# Reworking a Nanobody Interface on a Fungal N-terminal Domain

The target was a fungal N-terminal domain-containing protein from leotiomycete-type fungi (leotiomyceta); the sequence shown may be one domain of it.

Target sequence: MSFGFSSGNFIAAIELANRIRKEFVNAPGQFKAISDEVRGLSITLQDIDINLSDHELNDQQQIRLQEISSSCRNVLNELEETARKYQVLEYKGGSLSIKAKRVWKRLNLEPEDIRKLRDRITSNVLLLSTFLGEISSQIITEAKRGIDQLNQKQNDQE

Starting nanobody: QVQLQESGGGLVQPGGSLRLSCAASGSTSDIYAMGWYRQVPGKERELVATIFSSGDEIFADSARGRFTISRGNAKNTVYLQMNNLKPEDTAVYYCWSKVYGYSRSSTWGQGTQVTVSS

Structure prediction before any mutation:
């Protein structure tokens, strides 16, 4: 299933990124970097959501954003599944109730699937940052055109 | 629909502290997140901190460990406590809010100047 972020869907992705970041905050050594890397992704998603939410994207820009956003959501979903894969339940409680919590497995080496996912996080941050930079430049150009049009209207009335 | 009123900026010496406030009014029941951006003249705006309606917080690298973000009792006011200020923190600080739903929902304050200088 493929879907991108529409202008209105960034909140769901930002919330997922923040939840994944928190899931990995206390992760052991080889997982520790993921929390910081997903924090970077969350900040980049927020940058796009906040700075572009009032801007009309053309069809081609919308398609590109949807493609990058789908890639971001895919890696976040895989990270959620990976957390489950590398955590185990720990049971604690008395005779009448047993409480379970997830704790991280002890691993000696970074698993290859984790390394690949980390690379995808940083690649998506780069793609999003590049996209935001392109659109921000366009926004500045369009603001200047709007100012020019207002000056033309002023001149016509005088 | 949502209106934001910022306060608390000013001039401070390096190592000093400031507390920024942002009060939201209007249709505030759907606010999903509030936070702060900053802009140095000639540079792109930079996210500083976000507080979500869940209470979760996130900080940019430049703010981690020095700034805290919090919400007032009514949850319509957000504070940014800035400690150990450096000249690099000199910027116009903008409060922003985002409501649940679709893309039209971002609101910005008018900005408050923070200047860190001896």
């Amino acid at each position: 299933m493929s879907f991108g972020f529409s202008s209105g869907n960034f909140i769901a992705a930002i919330e997922l990124a923040n939840r994944i970041r928190k899931e990995f905050v206390n992760a052991p050594g080889q997982f520790k970097a993921i929390s910081d890397e997903v924090r970077g992704l969350s900040i980049t998603l927020q940058d796009i959501d906040i700075n572009l939410s009032d801007h009309e994207l053309n069809d081609q820009q919308q398609i590109r954003l949807q493609e990058i956003s789908s890639s971001c959501r895919n890696v976040l979903n895989e990270l959620e599944e990976t957390a489950r894969k590398y955590q185990v339940l720990e049971y604690k409680g008395g005779s009448l109730s047993i409480k379970a919590k997830r704790v991280w497995k002890r691993l000696n080496l970074e698993p290859e699937d984790i390394r690949k996912l980390r690379d995808r996080i940083t690649s998506n941050v780069l793609l999003l940052s590049t996209f935001l930079g392109e659109i921000s430049s366009q926004i500045i150009t369009e603001a200047k055109r709007g100012i020019d049009q207002l000056n033309q209207k002023q001149n016509d009335q005088e | 629909q949502v209106q934001l009123q910022e306060s608390g900026g000013g001039l401070v010496q390096p190592g000093g502290s400031l507390r920024l406030s942002c009060a939201a009014s209007g249709s505030t029941s759907d606010i999903y997140a509030m936070g702060w951006y900053r802009q140095v003249p000639g540079k792109e705006r930079e996210l500083v901190a976000t507080i979500f309606s869940s209470g979760d917080e996130i900080f940019a690298d430049s703010a981690r460990g020095r700034f805290t973000i919090s919400r007032g009792n009514a949850k319509n006011t957000v504070y940014l406590q800035m400690n150990n200020l450096k000249p690099e923190d000199t910027a116009v600080y903008y409060c922003w809010s985002k409501v649940y739903g679709y893309s039209r929902s971002s609101t910005w304050g008018q900005g408050t100047q923070v200047t860190v200088s001896s």

All structures and binding effects described here were computed, and none was measured. Residues are numbered sequentially along each chain.

## The CDR3 base and CDR2

The first variant carried K98→R in CDR3, the nanobody's third binding loop. It was predicted to leave binding about unchanged, so the starting design remained the incumbent. K98 had formed a salt bridge with target D49 and a hydrogen bond to target S53. R98 kept the salt bridge but lost the hydrogen bond, while binder I58 gained packing against target R21. Both side chains are positively charged, which probably explains why the swap was tolerated beside acidic D49.

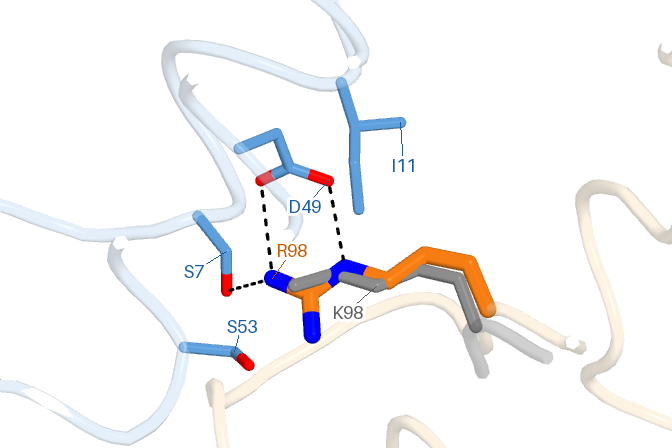
Close-up of K98→R with target residues S7, I11, D49 and S53; the old side chain is gray, the new one orange and the target blue. Each close-up shows one of several predicted models, with close polar atoms joined by dashes; the text follows the consensus of the predictions, so the two can differ.

The next variant joined T50→V/F59→Y, both in CDR2. It was predicted to impair binding severely, and neither substitution was kept. In the incumbent, T50 hydrogen-bonded to target Q46 and packed against it, while F59 used its backbone to hydrogen-bond to target R39. The variant's complex could not be modelled with confidence, so its new contacts are unknown. Valine's side chain cannot hydrogen-bond, a likely handicap beside polar Q46, but the pair was not separated.

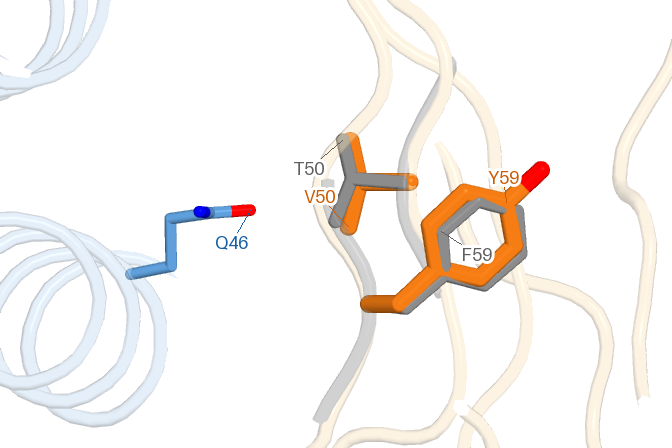
Close-up of T50→V/F59→Y, laid onto the earlier design's pose, with target residue Q46.

F59→D in CDR2 was then combined with G101→A in CDR3. This variant was predicted to impair binding, though less drastically, and the incumbent stood. D59 kept the backbone hydrogen bond to target R39 and added a salt bridge to it. Meanwhile, binder R64 lost both its salt bridge with target D36 and its packing on R39. A101 had no lasting contact, where G101 had only grazed target G8 and I11. The new acid may have disturbed the existing charge network around R39, but the variant does not isolate it from G101→A.

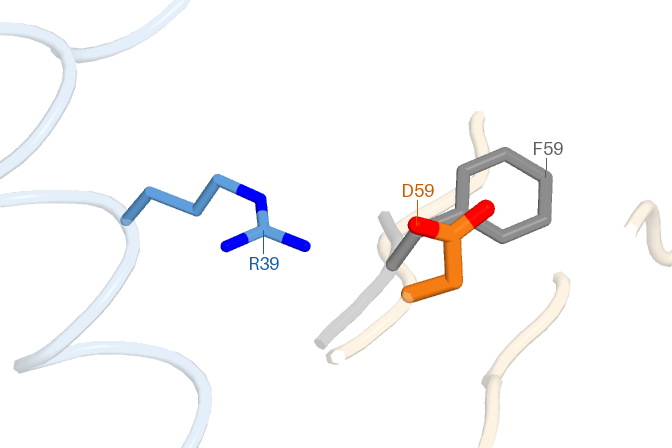
Close-up of F59→D with target residue R39.

## CDR2 and the middle of CDR3

I58→V in CDR2 was paired with Y100→R in CDR3. The pair was predicted to improve binding, and both substitutions were carried forward into a new incumbent. I58 had packed on target R39; V58 packed on target I43 instead. Y100 had only brushed target I11 and E15, whereas R100 formed a salt bridge with E15. Nearby, binder F52 gained packing on target Q46, and binder D56 on target N18. Opposite charges at R100 and E15 offer a plausible reason for the gain, but the share owed to each substitution is unknown.

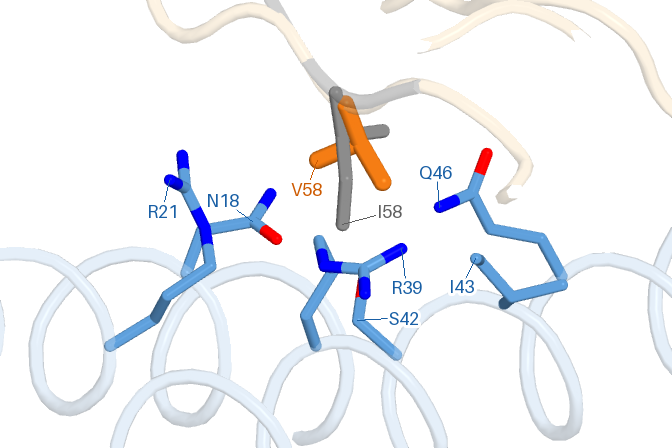
Close-up of I58→V with target residues N18, R21, R39, S42, I43 and Q46.

The following variant placed two tyrosines in CDR3, G101→Y/R104→Y. It was predicted to impair binding severely, and the incumbent was retained. R104's side chain had hydrogen-bonded to the backbone of target L52 and packed on target S53; Y104 made only glancing contact with S7 and S53. Y101 found no stable partner, although G101 had lain close to S7, G8 and I11. Binder K98 regained a hydrogen bond to S53 and R100 packed on I11, yet these did not rescue the prediction. Tyrosine is far bulkier than glycine and lacks arginine's charge, so either change could have contributed.

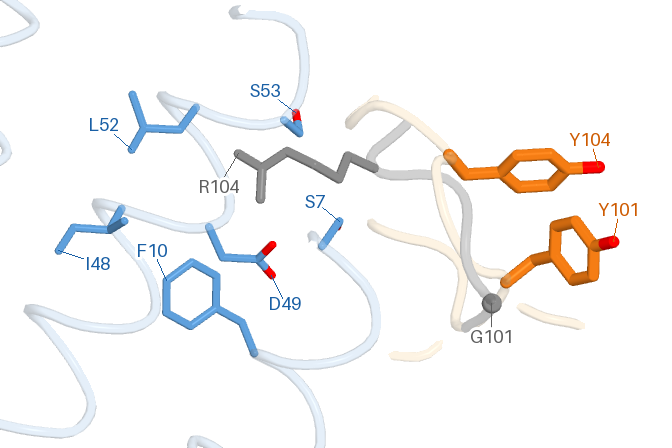
Close-up of G101→Y/R104→Y with target residues S7, F10, I48, D49, L52 and S53.

T50→H/E57→W returned to CDR2. Binding was predicted to be severely impaired, and neither substitution was adopted. T50 still hydrogen-bonded to and packed on target Q46 in the incumbent, while E57 made a backbone hydrogen bond to target R21. No reliable arrangement of the variant emerged, so the fate of these contacts cannot be read. Both replacements are much larger than the originals, and crowding is one possible cause, but the blame cannot be divided.

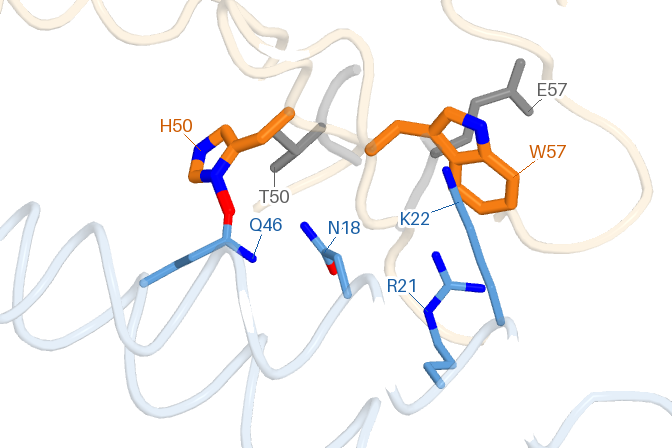
Close-up of T50→H/E57→W with target residues N18, R21, K22 and Q46.

## CDR1 alongside CDR3

Y32→T in CDR1 was joined to S106→N near the end of CDR3. The variant was predicted to impair binding severely, and the incumbent did not change. Y32 had packed on target I11, and S106 had sat at the margin of contact with I50 and S53. The modelled complex was too uncertain to show what replaced them. Threonine is smaller than tyrosine and has no aromatic ring, so weaker cover over I11 is a reasonable inference, with the effect of S106→N unresolved.

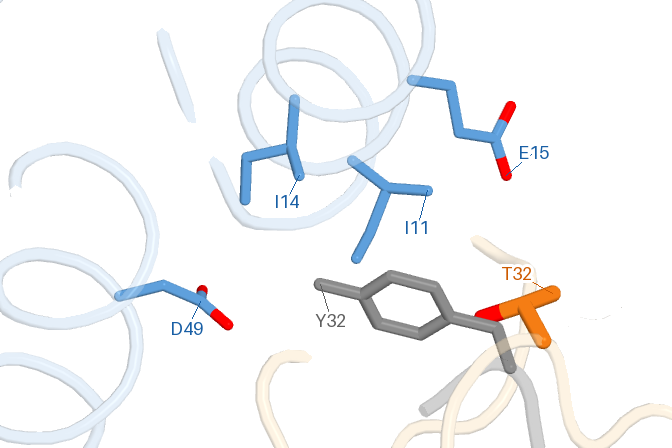
Close-up of Y32→T with target residues I11, I14, E15 and D49.

Another variant at the same CDR1 position combined Y32→W with K98→R. It was predicted to improve binding, and both substitutions entered the new incumbent. W32 kept the packing on target I11, extended it to I14 and E15, and hydrogen-bonded to E15. R98 retained the salt bridge with target D49 and added packing on I11, while binder D56 lost its packing on N18. Tryptophan's larger aromatic surface probably suited this partly nonpolar patch. K98→R alone had been predicted neutral in the starting design, but the two effects were not separated here.

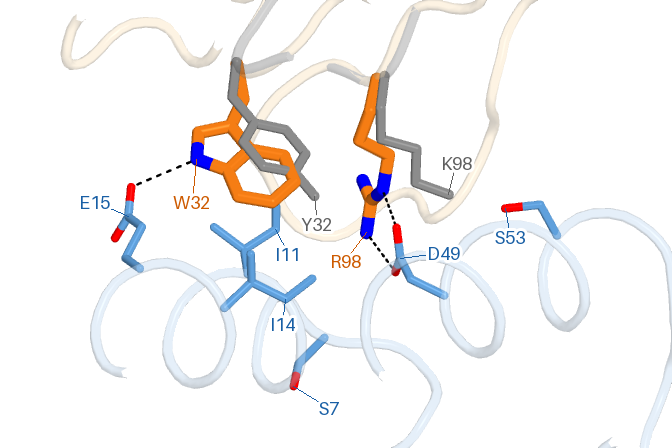
Close-up of Y32→W/K98→R with target residues S7, I11, I14, E15, D49 and S53.

## Position 98 and its CDR2 neighbors

R98→N was tested alone. It was predicted to impair binding severely, leaving R98 in the incumbent. R98 had packed on target I11 and formed a salt bridge with target D49; with N98, the model no longer gave a dependable pose. Asparagine is shorter and uncharged, so it could not replace that salt bridge. As a single substitution, this variant tied the predicted loss directly to position 98.

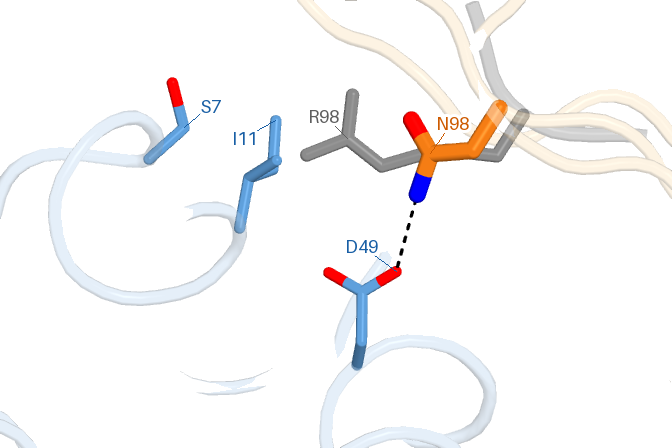
Close-up of R98→N with target residues S7, I11 and D49.

T50→A/R98→S changed CDR2 and CDR3 together. It, too, was predicted to impair binding severely, and neither change was kept. The incumbent's T50 hydrogen-bonded to and packed on target Q46, while R98 held D49 and packed on I11. The variant's pose was unreliable. Alanine cannot make a side-chain hydrogen bond and serine has no positive charge, so both sites plausibly suffered, in proportions the pair cannot show.

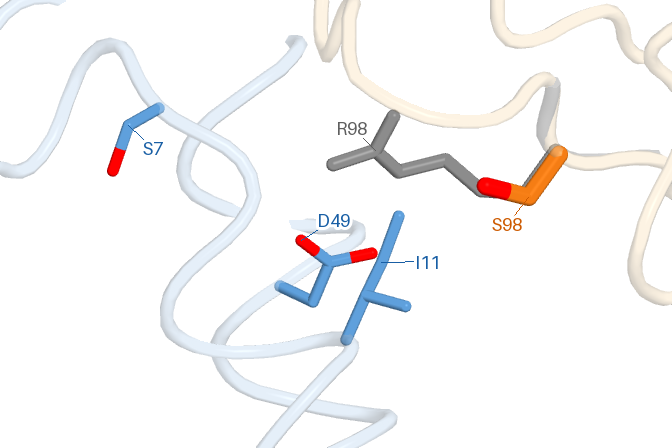
Close-up of R98→S, laid onto the earlier design's pose, with target residues S7, I11 and D49.

The next variant paired F52→H in CDR2 with R98→K in CDR3. Binding was predicted to be severely impaired, and the incumbent persisted. F52 had packed on target I14, N18 and Q46, and R98 had made its usual contacts with I11 and D49. No trustworthy interface was modelled for the replacements. Lysine preserves the positive charge at 98, whereas histidine is smaller and more polar than phenylalanine. That makes F52→H a reasonable suspect, but not an isolated cause.

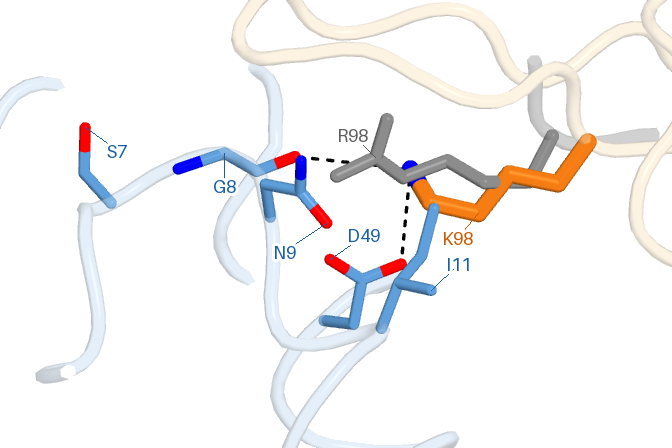
Close-up of R98→K with target residues S7, G8, N9, I11 and D49.

## The end of CDR3 and the outer contacts

S106→V, near the end of CDR3, was tested by itself. It was predicted to improve binding and became part of the new incumbent. S106 had made only marginal contact with target I50 and S53; V106 packed on both. Binder Y37 also gained a hydrogen bond to target N51, and R98 gained packing on I50. Valine's nonpolar side chain probably suited I50 better than serine's small polar one.

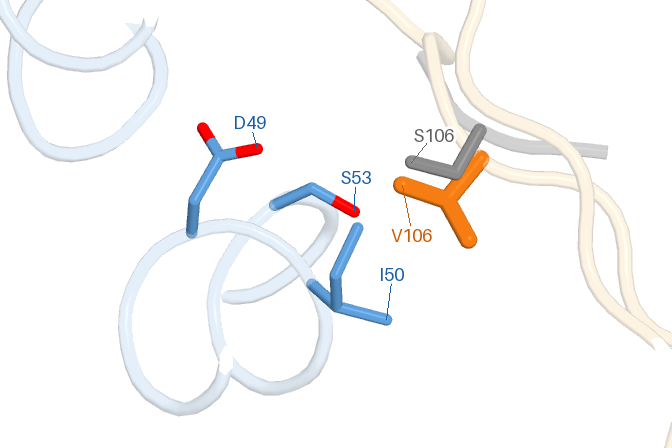
Close-up of S106→V with target residues D49, I50 and S53.

V58→K in CDR2 was combined with R104→N in CDR3. The pair was predicted to impair binding severely, and both were rejected. V58 had packed on target I43, while R104 had only skimmed target D54. The new complex could not be placed with confidence. A charged lysine is a poor match for nonpolar I43, which may account for some of the loss, though R104→N could also have mattered.

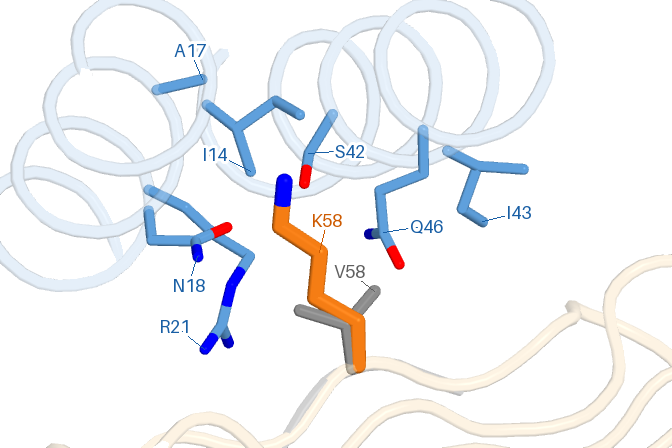
Close-up of V58→K, laid onto the earlier design's pose, with target residues I14, A17, N18, R21, S42, I43 and Q46.

Y102→K in CDR3 was a single substitution. It was predicted to make little difference to binding, so the incumbent kept Y102. The tyrosine had made slight contact with target S7, and the lysine made equally slight contact with G8. With so little interaction on either side, a neutral result was unsurprising.

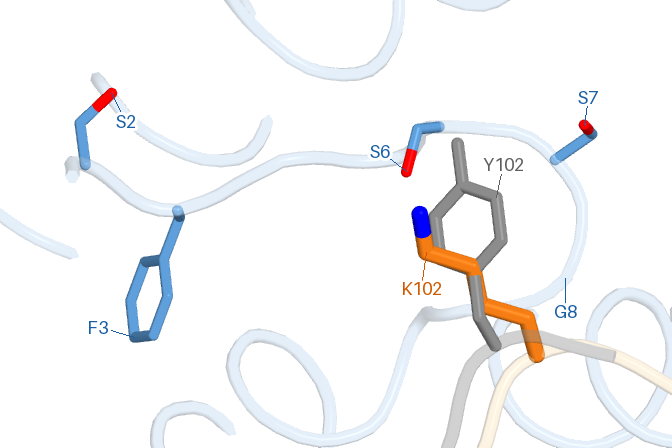
Close-up of Y102→K with target residues S2, F3, S6, S7 and G8.

F52→I was also tested alone. It was predicted to impair binding severely, and F52 stayed. Phenylalanine had packed on target I14, N18 and Q46; isoleucine only grazed I14, N18 and E15. Isoleucine is nonpolar too, so the loss probably reflected its smaller, non-aromatic side chain.

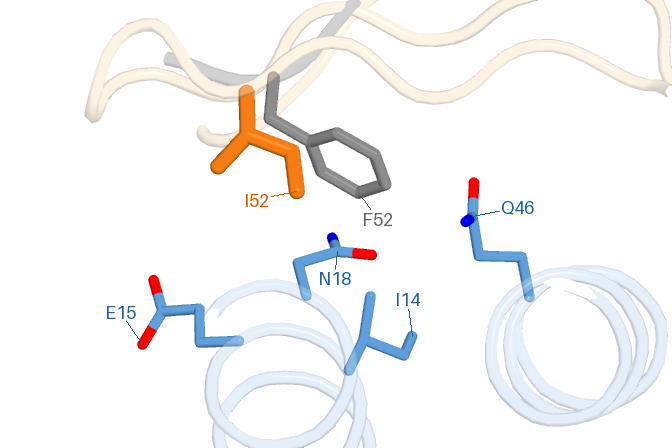
Close-up of F52→I with target residues I14, E15, N18 and Q46.

Y102→P/S103→R altered neighboring CDR3 positions. Binding was predicted to be essentially unaffected, and neither substitution was adopted. P102 stayed at the fringe of target S7, as Y102 had, and residue 103 had no lasting target contact before or after. Even arginine's added charge found no stable partner there.

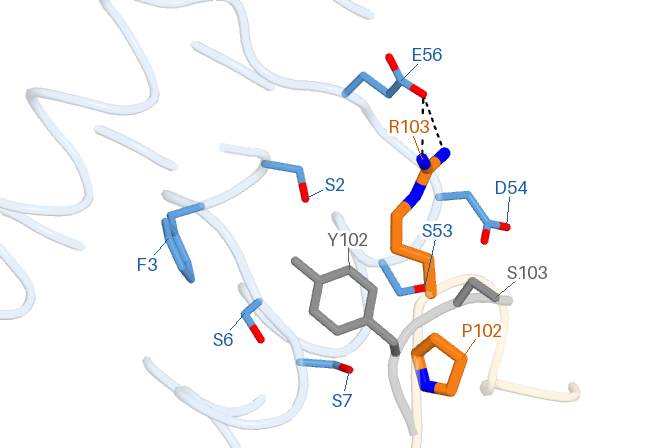
Close-up of Y102→P/S103→R with target residues S2, F3, S6, S7, S53, D54 and E56.

## The assembled interface

The best design overall was the incumbent containing S106→V. Relative to the start, it carried Y32→W, I58→V, K98→R, Y100→R and S106→V, and was predicted to improve binding by a large margin.

Final nanobody: QVQLQESGGGLVQPGGSLRLSCAASGSTSDIWAMGWYRQVPGKERELVATIFSSGDEVFADSARGRFTISRGNAKNTVYLQMNNLKPEDTAVYYCWSRVRGYSRSVTWGQGTQVTVSS

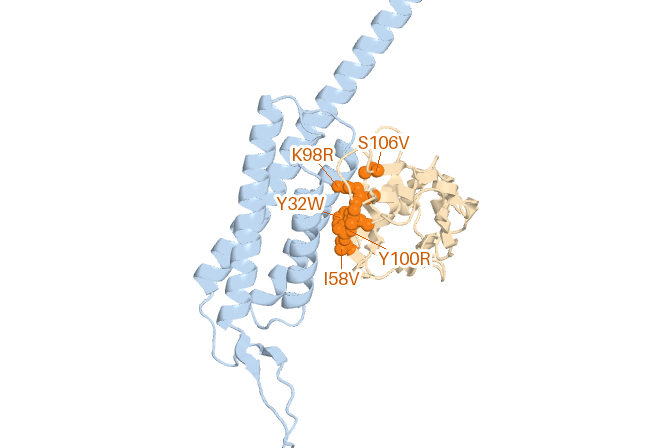
The whole final complex, with the target pale blue, the binder pale orange and side chains that differ from the start shown as orange spheres.

## What this target wants from a binder

The predictions favor a broad aromatic residue at binder position 32, over target I11, I14 and E15, and phenylalanine at 52, against I14, N18 and Q46. The case for F52 is the firmer one, because F52→I failed alone. At 98, they favor a positive charge facing D49: asparagine failed alone, while lysine and arginine were about equal in the starting design.

A compact nonpolar residue is favored at 106, beside I50 and S53, as S106→V showed by itself. Valine at 58, against I43, and arginine at 100, facing E15, are also favored, but they arrived together and their separate worth is unknown. Threonine at 50 is best kept for its contacts with Q46; every replacement failed, though always with a partner substitution.

The predictions advise against removing the charge at 98 or trimming the aromatic at 52. More tentatively, they caution against lysine at 58, an acid at 59, and changes at 104, since those results came from paired substitutions. Positions 102 and 103 appear permissive, offering room for change but little predicted gain from the substitutions tried.